Design review of a minibinder against a Methanothrix TPR domain protein

The starting design was a helical minibinder of 90 residues, with its first and third helices lying against the target. That target was a TPR domain protein from Methanothrix sp., a putative TonB system component, and the sequence used may be a single domain of it.

Target sequence: MKKYKESHACLDEALRINPRHVSCWTIKGWAFNCQNKHKDALVYLDRAIELDPHYVDAWYQKHLALNDLNRKAEADVALAKARELGFKG

Starting binder sequence: SREERKKELKIYQAPLFTMKAIFEEMIERAEKQGKTDLVKKIEKLREYVDRMRQYLIKNRDDMDVEELEELIDKLEKAIDGLQELYKKIR

A model of the two together, with the target as the first chain:
Amino acid sequence: MKKYKESHACLDEALRINPRHVSCWTIKGWAFNCQNKHKDALVYLDRAIELDPHYVDAWYQKHLALNDLNRKAEADVALAKARELGFKG
Amino acid sequence: SREERKKELKIYQAPLFTMKAIFEEMIERAEKQGKTDLVKKIEKLREYVDRMRQYLIKNRDDMDVEELEELIDKLEKAIDGLQELYKKIR
């Protein structure tokens, strides 16, 4: 059994303490991507990008979520942004 | 302050704990794909992150600002490394 429920609870507590913590928002979205809950992932990844538009890992995870949702044009934009910001791949 | 540092440490426990779940998912997928060398690389990063998590738990009452800053830098680098390995599994 995956421990995503506990992970999400722990991240929610961290975000209650500091709701501007970009890596926590990003990791929460990433966990949803691992669960194949890509629409949920986008909610948290978009929040991370809103807080820090230069956070490369959030853009790449957004690309992955959009690609899995078959939103190809938007996925390409997200990947291009991640590469502009230094993502190697 | 000491209380503020404790709050910051609690914040960083969440990404470290969550990365454990992500590592387990990545290993499962890489094993299903027969990517044995990739599994080994993922396991090495998992061990590094687990040592970081254990260090945080053990030292949370005694960690100073410099130690916290080093932990944060290591965490961000580990997130980047996790991303590099994750792209190879999809």
């Amino acid at each position: 059994m995956k421990k995503y429920k506990e992970s999400h609870a722990c991240l929610d507590e961290a975000l209650r303490i500091n709701p501007r913590h970009v890596s926590c928002w990003t990791i929460k979205g990433w966990a949803f991507n691992c669960q194949n809950k890509h629409k949920d992932a986008l909610v948290y990844l978009d929040r991370a990008i809103e807080l820090d538009p230069h956070y490369v890992d959030a853009w790449y995870q957004k690309h992955l979520a959009l690609n899995d949702l078959n939103r190809k044009a938007e996925a390409d934009v997200a990947l291009a942004k991640a590469r502009e910001l230094g993502f190697k791949g | 302050s000491r209380e503020e540092r404790k709050k910051e440490l609690k914040i960083y426990q969440a990404p470290l704990f969550t990365m454990k779940a992500i590592f387990e998912e990545m290993i499962e997928r890489a094993e299903k794909q027969g990517k044995t060398d990739l599994v080994k690389k993922i396991e090495k990063l998992r061990e590094y992150v687990d040592r970081m998590r254990q260090y945080l738990i053990k030292n949370r009452d005694d960690m100073d600002v410099e130690e916290l800053e080093e932990l944060i830098d290591k965490l961000e680098k580990a997130i980047d490394g996790l991303q590099e390995l994750y792209k190879k599994i999809r």

All structures and binding outcomes here were predicted by computation, and none was measured.

On binder helix 1, Ile11, Ala14, Pro15, Thr18 and Ile22 covered a largely nonpolar strip of the target that included Leu11, Ile17, Ile27 and Trp30. From helix 3, Leu82, Gln83 and Tyr86 also gathered around target Trp30. Each round swapped binder residues in the best design so far, called the reference, and was judged against it.

In round 1, the E25D variant was predicted to bind the target far better. Binder Glu25, on helix 1, had formed a salt bridge with target Lys2 and rested against Cys34, whereas the shorter Asp25 only grazed target Tyr4 and Cys34. These sparse contacts did not explain the gain. The variant became the reference.

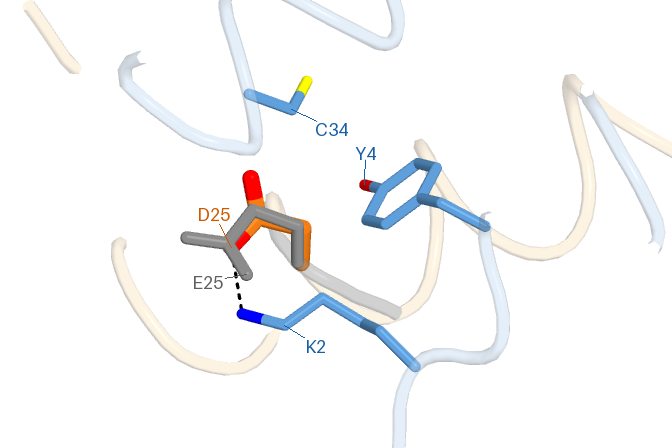
E25D near target Lys2, Tyr4 and Cys34, with the old side chain in gray, the new one in orange and target residues in blue. Here and below, any dashes link polar atoms that lie close in one sampled model; some don't hold up in repeat predictions, and the text doesn't count them.

Round 2 paired P15Q with G81L, and predicted affinity was raised. Binder Gln15 kept the proline's packing against target Cys24 and Ile27 and added a hydrogen bond to Ser23. Position 81, on helix 3, had no lasting target contact before or after. Replacing proline and glycine may also have steadied the helices, but neither swap could be credited alone. Both were carried forward.

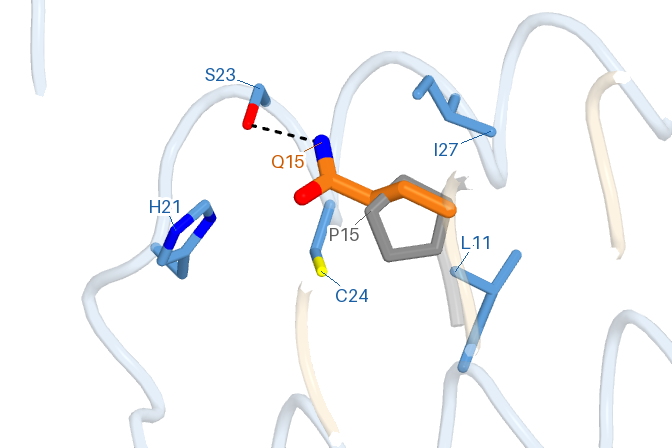
P15Q among target Leu11, His21, Ser23, Cys24 and Ile27.

For D25V with E84D, in round 3, computed affinity fell sharply. In the current reference, binder Asp25 made a salt bridge with target Lys3 and a hydrogen bond to Tyr4. Valine lay against target Tyr4 and Cys34 but could form neither bond. That seemed the likelier cause, since binder position 84 lost only a glancing contact with target Lys88. Neither swap was kept.

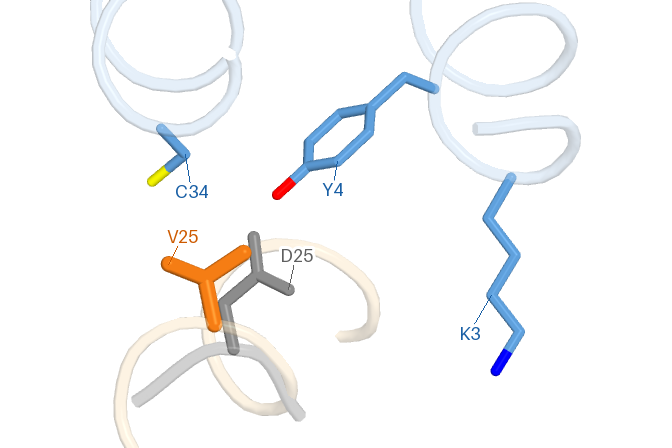
D25V beside target Lys3, Tyr4 and Cys34.

The I22K variant of round 4 was predicted to bind far worse and was dropped. Binder Ile22 had nestled against target Trp30 and Cys34, and the lysine could not be placed reliably. A charged group probably suited this nonpolar patch poorly.

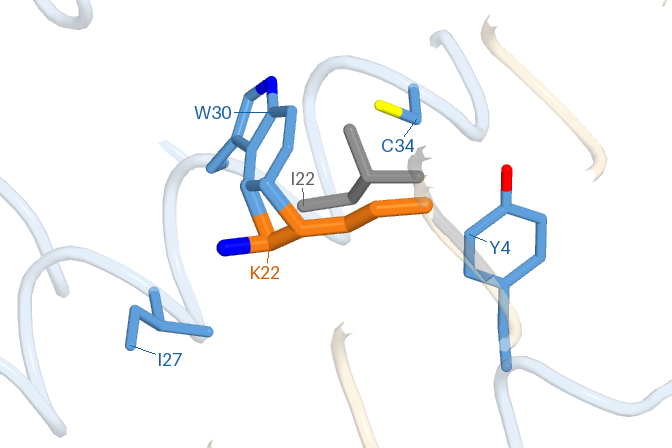
I22K with target Tyr4, Ile27, Trp30 and Cys34.

Round 5 tried K87Q, which neither raised nor lowered modelled affinity appreciably. Lysine and glutamine at this helix 3 position both leaned on target Tyr60 and Phe87, suggesting that the positive charge mattered little. The reference kept Lys87.

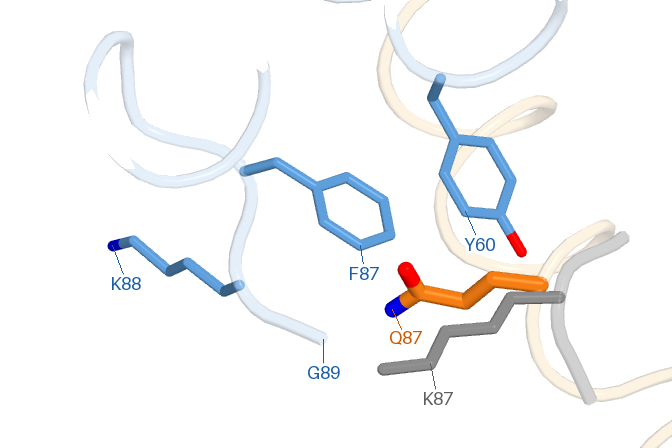
K87Q near target Tyr60, Phe87, Lys88 and Gly89.

With K7Q and F17I in round 6, predicted affinity rose. Binder position 7 just brushed target Ile17 with either side chain. Further along helix 1, Phe17 had covered target Glu6 and Ser7, while the isoleucine reached only Glu6, and binder Gln83 lost a hydrogen bond to the backbone of target Asp57. The contacts showed neither why the pair helped nor which swap mattered. Both entered the reference.

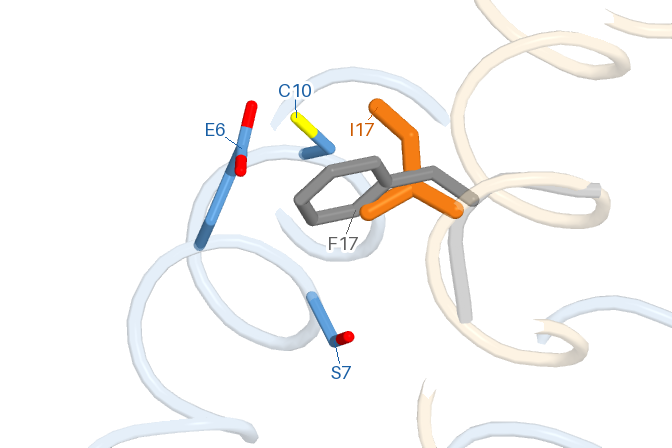
F17I beside target Glu6, Ser7 and Cys10.

In round 7, the Y86M variant was computed to bind far worse. Binder Tyr86 had spanned target Trp30, Cys34 and Leu64, but methionine retained only Trp30, and binder Gln83 lost its hydrogen bond to target Gln61. New contacts from binder Gln7 to target Ile17 and from binder Met19 to target Trp30 apparently did not compensate. Tyr86 stayed.

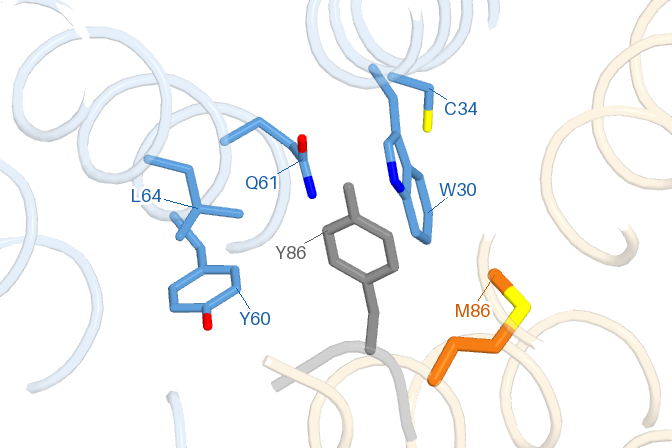
Y86M among target Trp30, Cys34, Tyr60, Gln61 and Leu64.

Round 8 combined M19L and E84A, and expected affinity was lowered. Neither position, on helices 1 and 3 respectively, touched the target consistently before or after. Binder Gln7 and Tyr86 even gained contacts, with target Ile17 and Gln61 in turn, so the interface left the decline unexplained. The pair was discarded.

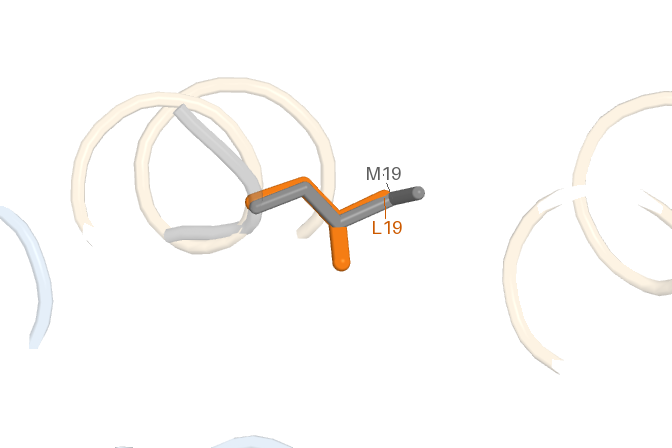
M19L on the binder, with no target residue close enough to be drawn.

For Q83E, in round 9, predicted affinity stayed about level. Binder Gln83 had sat against target Trp30, Asp57 and Tyr60 while hydrogen bonding to Gln61. Glutamate held only the first two contacts and put a negative charge near that of Asp57. The contacts did not reveal why this was tolerated, and Gln83 was retained.

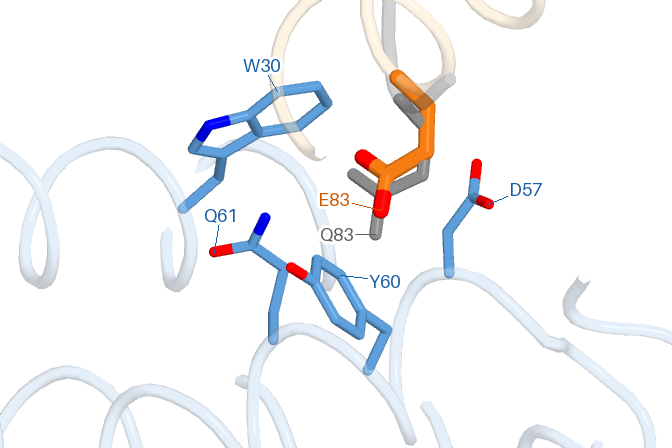
Q83E with target Trp30, Asp57, Tyr60 and Gln61.

The round 10 variant, R51K with E84A, was predicted to bind about as well as the reference. Neither binder position 51, on helix 2, nor position 84 engaged the target steadily, though binder Gln83 regained its hydrogen bond to the backbone of target Asp57. Tolerance of E84A here pointed toward M19L as the liability in round 8, without proving it. The reference was unchanged.

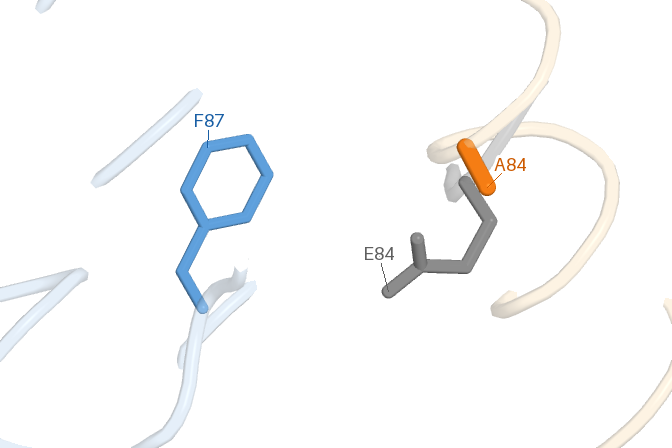
E84A near target Phe87.

Round 11 brought L82S and Y86D together, and modelled affinity was neither clearly raised nor lowered. Binder Ser82 still met target Trp30, as leucine had, while Asp86 gave up the tyrosine's packing and only skimmed target Trp30, Gln61 and Leu64. Binder Gln83 shifted its packing from target Tyr60 to Gln61, and binder Lys87 reached target Gly89. Those adjustments may have offset the loss. An aromatic ring at position 86 was thus not always needed, despite round 7. Neither swap was adopted.

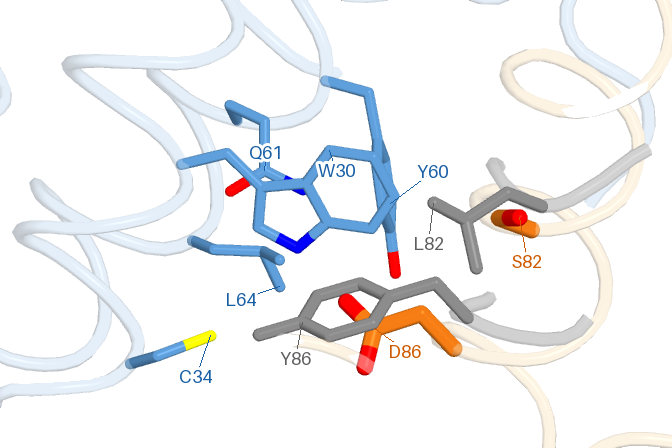
Y86D and L82S among target Trp30, Cys34, Tyr60, Gln61 and Leu64.

With I17M and L82F in round 12, computed affinity fell steeply. Binder Met17 touched target Ser7 as well as Glu6, and Phe82 stayed on target Trp30. Around them the contacts changed: binder Gln83 left target Tyr60 and Gln61 to hydrogen bond with Tyr55, while target Asp57 lost binder Asp80 as a neighbour and formed a salt bridge with binder Lys87. The bulkier Phe82 may have displaced helix 3, although it was not tested alone. Both swaps were dropped.

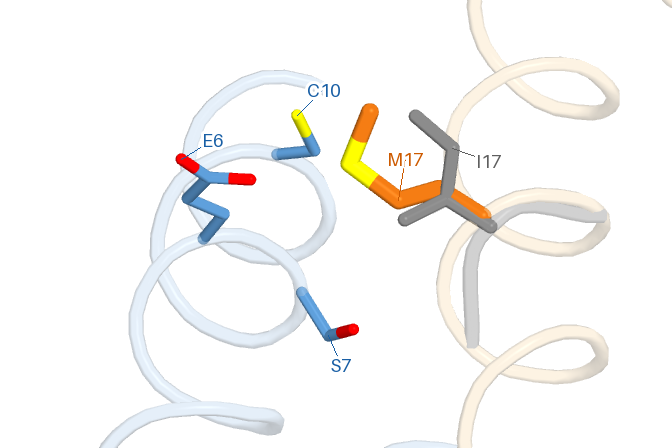
I17M beside target Glu6, Ser7 and Cys10.

In round 13, the variant carrying A14Y and Q83H was predicted to bind far worse. Binder Ala14 had fitted against target Cys10 and Leu11. Tyrosine kept Cys10 but lost Leu11, spreading over target Glu13, Ala14 and Ile17, and binder Ile22 came away from target Cys34. Binder His83 hydrogen bonded to target Asp57 in place of Gln61 and lost Tyr60. Crowding under helix 1 was a plausible cause, but either swap could have contributed, and neither was kept.

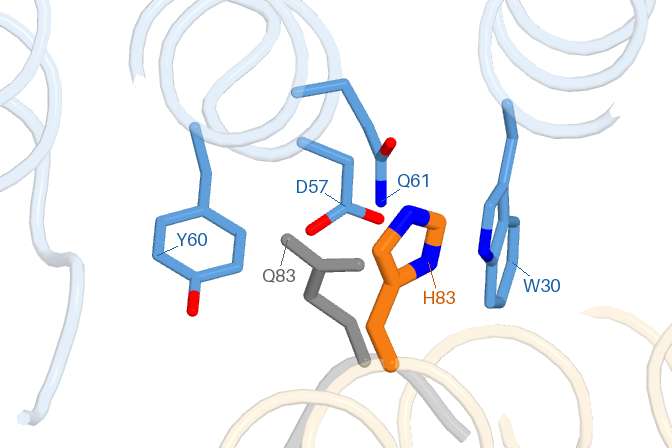
Q83H with target Trp30, Asp57, Tyr60 and Gln61.

Round 14 tested A14R with D25E, and expected affinity was greatly lowered. Like the tyrosine, binder Arg14 lost target Leu11 and extended toward Glu13 and Ala14. Binder Glu25 gave up the bonds to target Lys3 and Tyr4 for a contact with Cys34, and binder Ala21 lost its backbone hydrogen bond to target Tyr4. Both swaps echoed earlier signs that these sites preferred short side chains, though their effects were not separated. The reference stood.

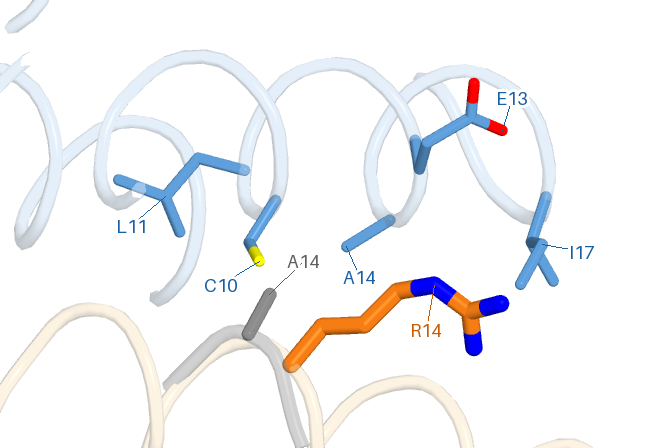
A14R among target Cys10, Leu11, Glu13, Ala14 and Ile17.

For E84R, in round 15, predicted affinity fell. Neither side chain made a stable target contact, and the changes elsewhere were gains, including a hydrogen bond from binder Arg29 to the backbone of target Cys34. The contacts did not account for the result, although a positive charge near target Lys88 might have been unfavorable. Glu84 remained.

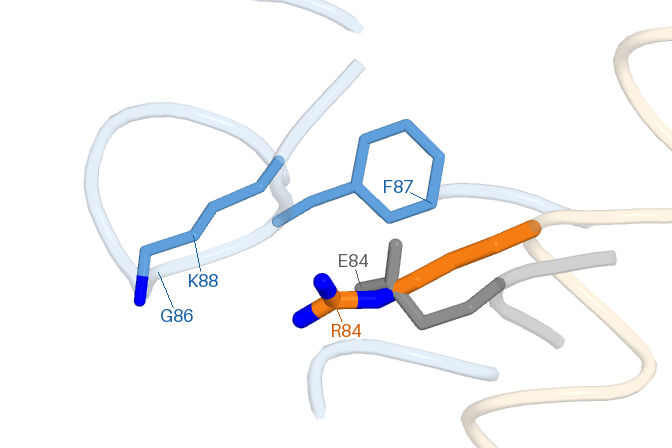
E84R near target Gly86, Phe87 and Lys88.

The T18D variant of round 16 was modelled as binding far worse and was rejected. Binder Thr18 had been tucked against target Ser7, Leu11 and Ile27, and no dependable placement emerged for aspartate. As at position 22, burying a charge against nonpolar side chains was the likely cost.

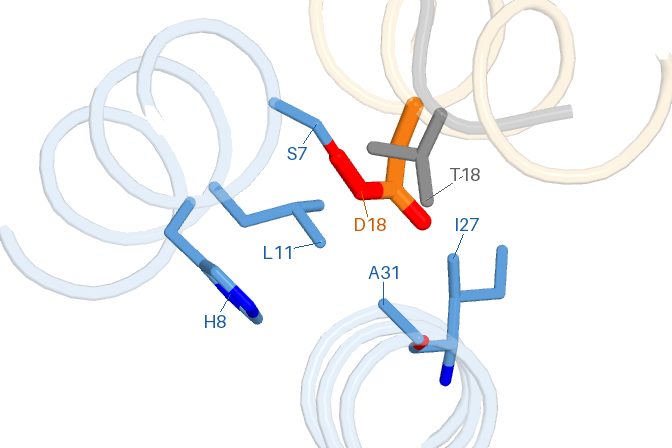
T18D with target Ser7, His8, Leu11, Ile27 and Ala31.

Round 17 introduced I79M, which left predicted affinity about where it was. Binder Ile79, on helix 3, had made only faint contact with target Ser23 and Asp57, whereas methionine settled against target Ile27. The added packing brought no evident benefit, and the swap was not taken up.

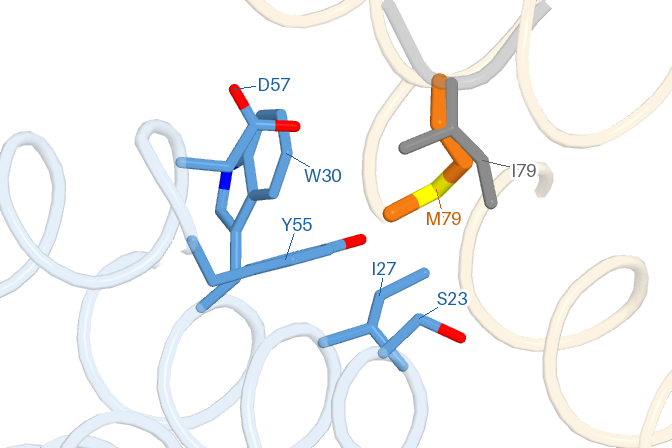
I79M among target Ser23, Ile27, Trp30, Tyr55 and Asp57.

The best design overall was the reference set in round 6, carrying K7Q, P15Q, F17I, E25D and G81L. It was predicted to bind far better than the starting design, and its interface was modelled with confidence.

Final binder sequence: SREERKQELKIYQAQLITMKAIFEDMIERAEKQGKTDLVKKIEKLREYVDRMRQYLIKNRDDMDVEELEELIDKLEKAIDLLQELYKKIR

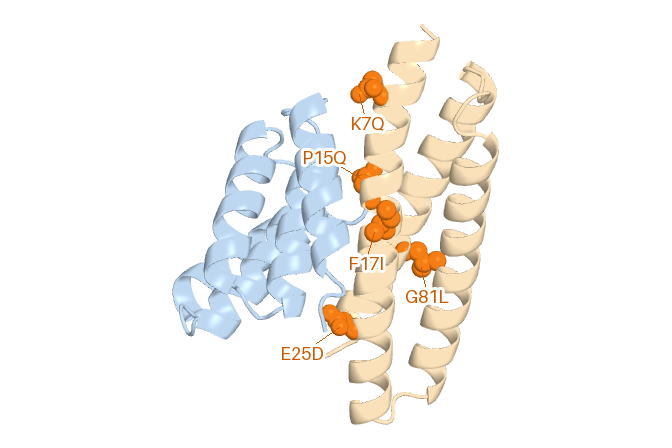
The whole final complex, with the target in pale blue, the binder in pale orange and side chains that differ from the start as orange spheres.

The predictions favored a binder whose first helix fitted closely along the target's nonpolar strip: small Ala14 against target Cys10 and Leu11, uncharged Thr18 against target Leu11 and Ile27, and hydrophobic Ile22 against target Trp30 and Cys34. They also favored a short acid at binder position 25, facing target Lys3 and Tyr4, the only gain traced to a single swap. Binder Gln15, hydrogen bonded to target Ser23, and binder Ile17 each belonged to a favored pair.

On helix 3, the predictions supported keeping Leu82, Gln83 and Tyr86 around target Trp30, with some latitude: Met79, Glu83, Gln87 and the Ser82 and Asp86 pair were tolerated without gain. They argued against Asp18, Lys22, Arg84 and Met86 in the binder and, less certainly because the swaps came in pairs, against bulky side chains at positions 14 and 82, leucine at 19 and valine at 25.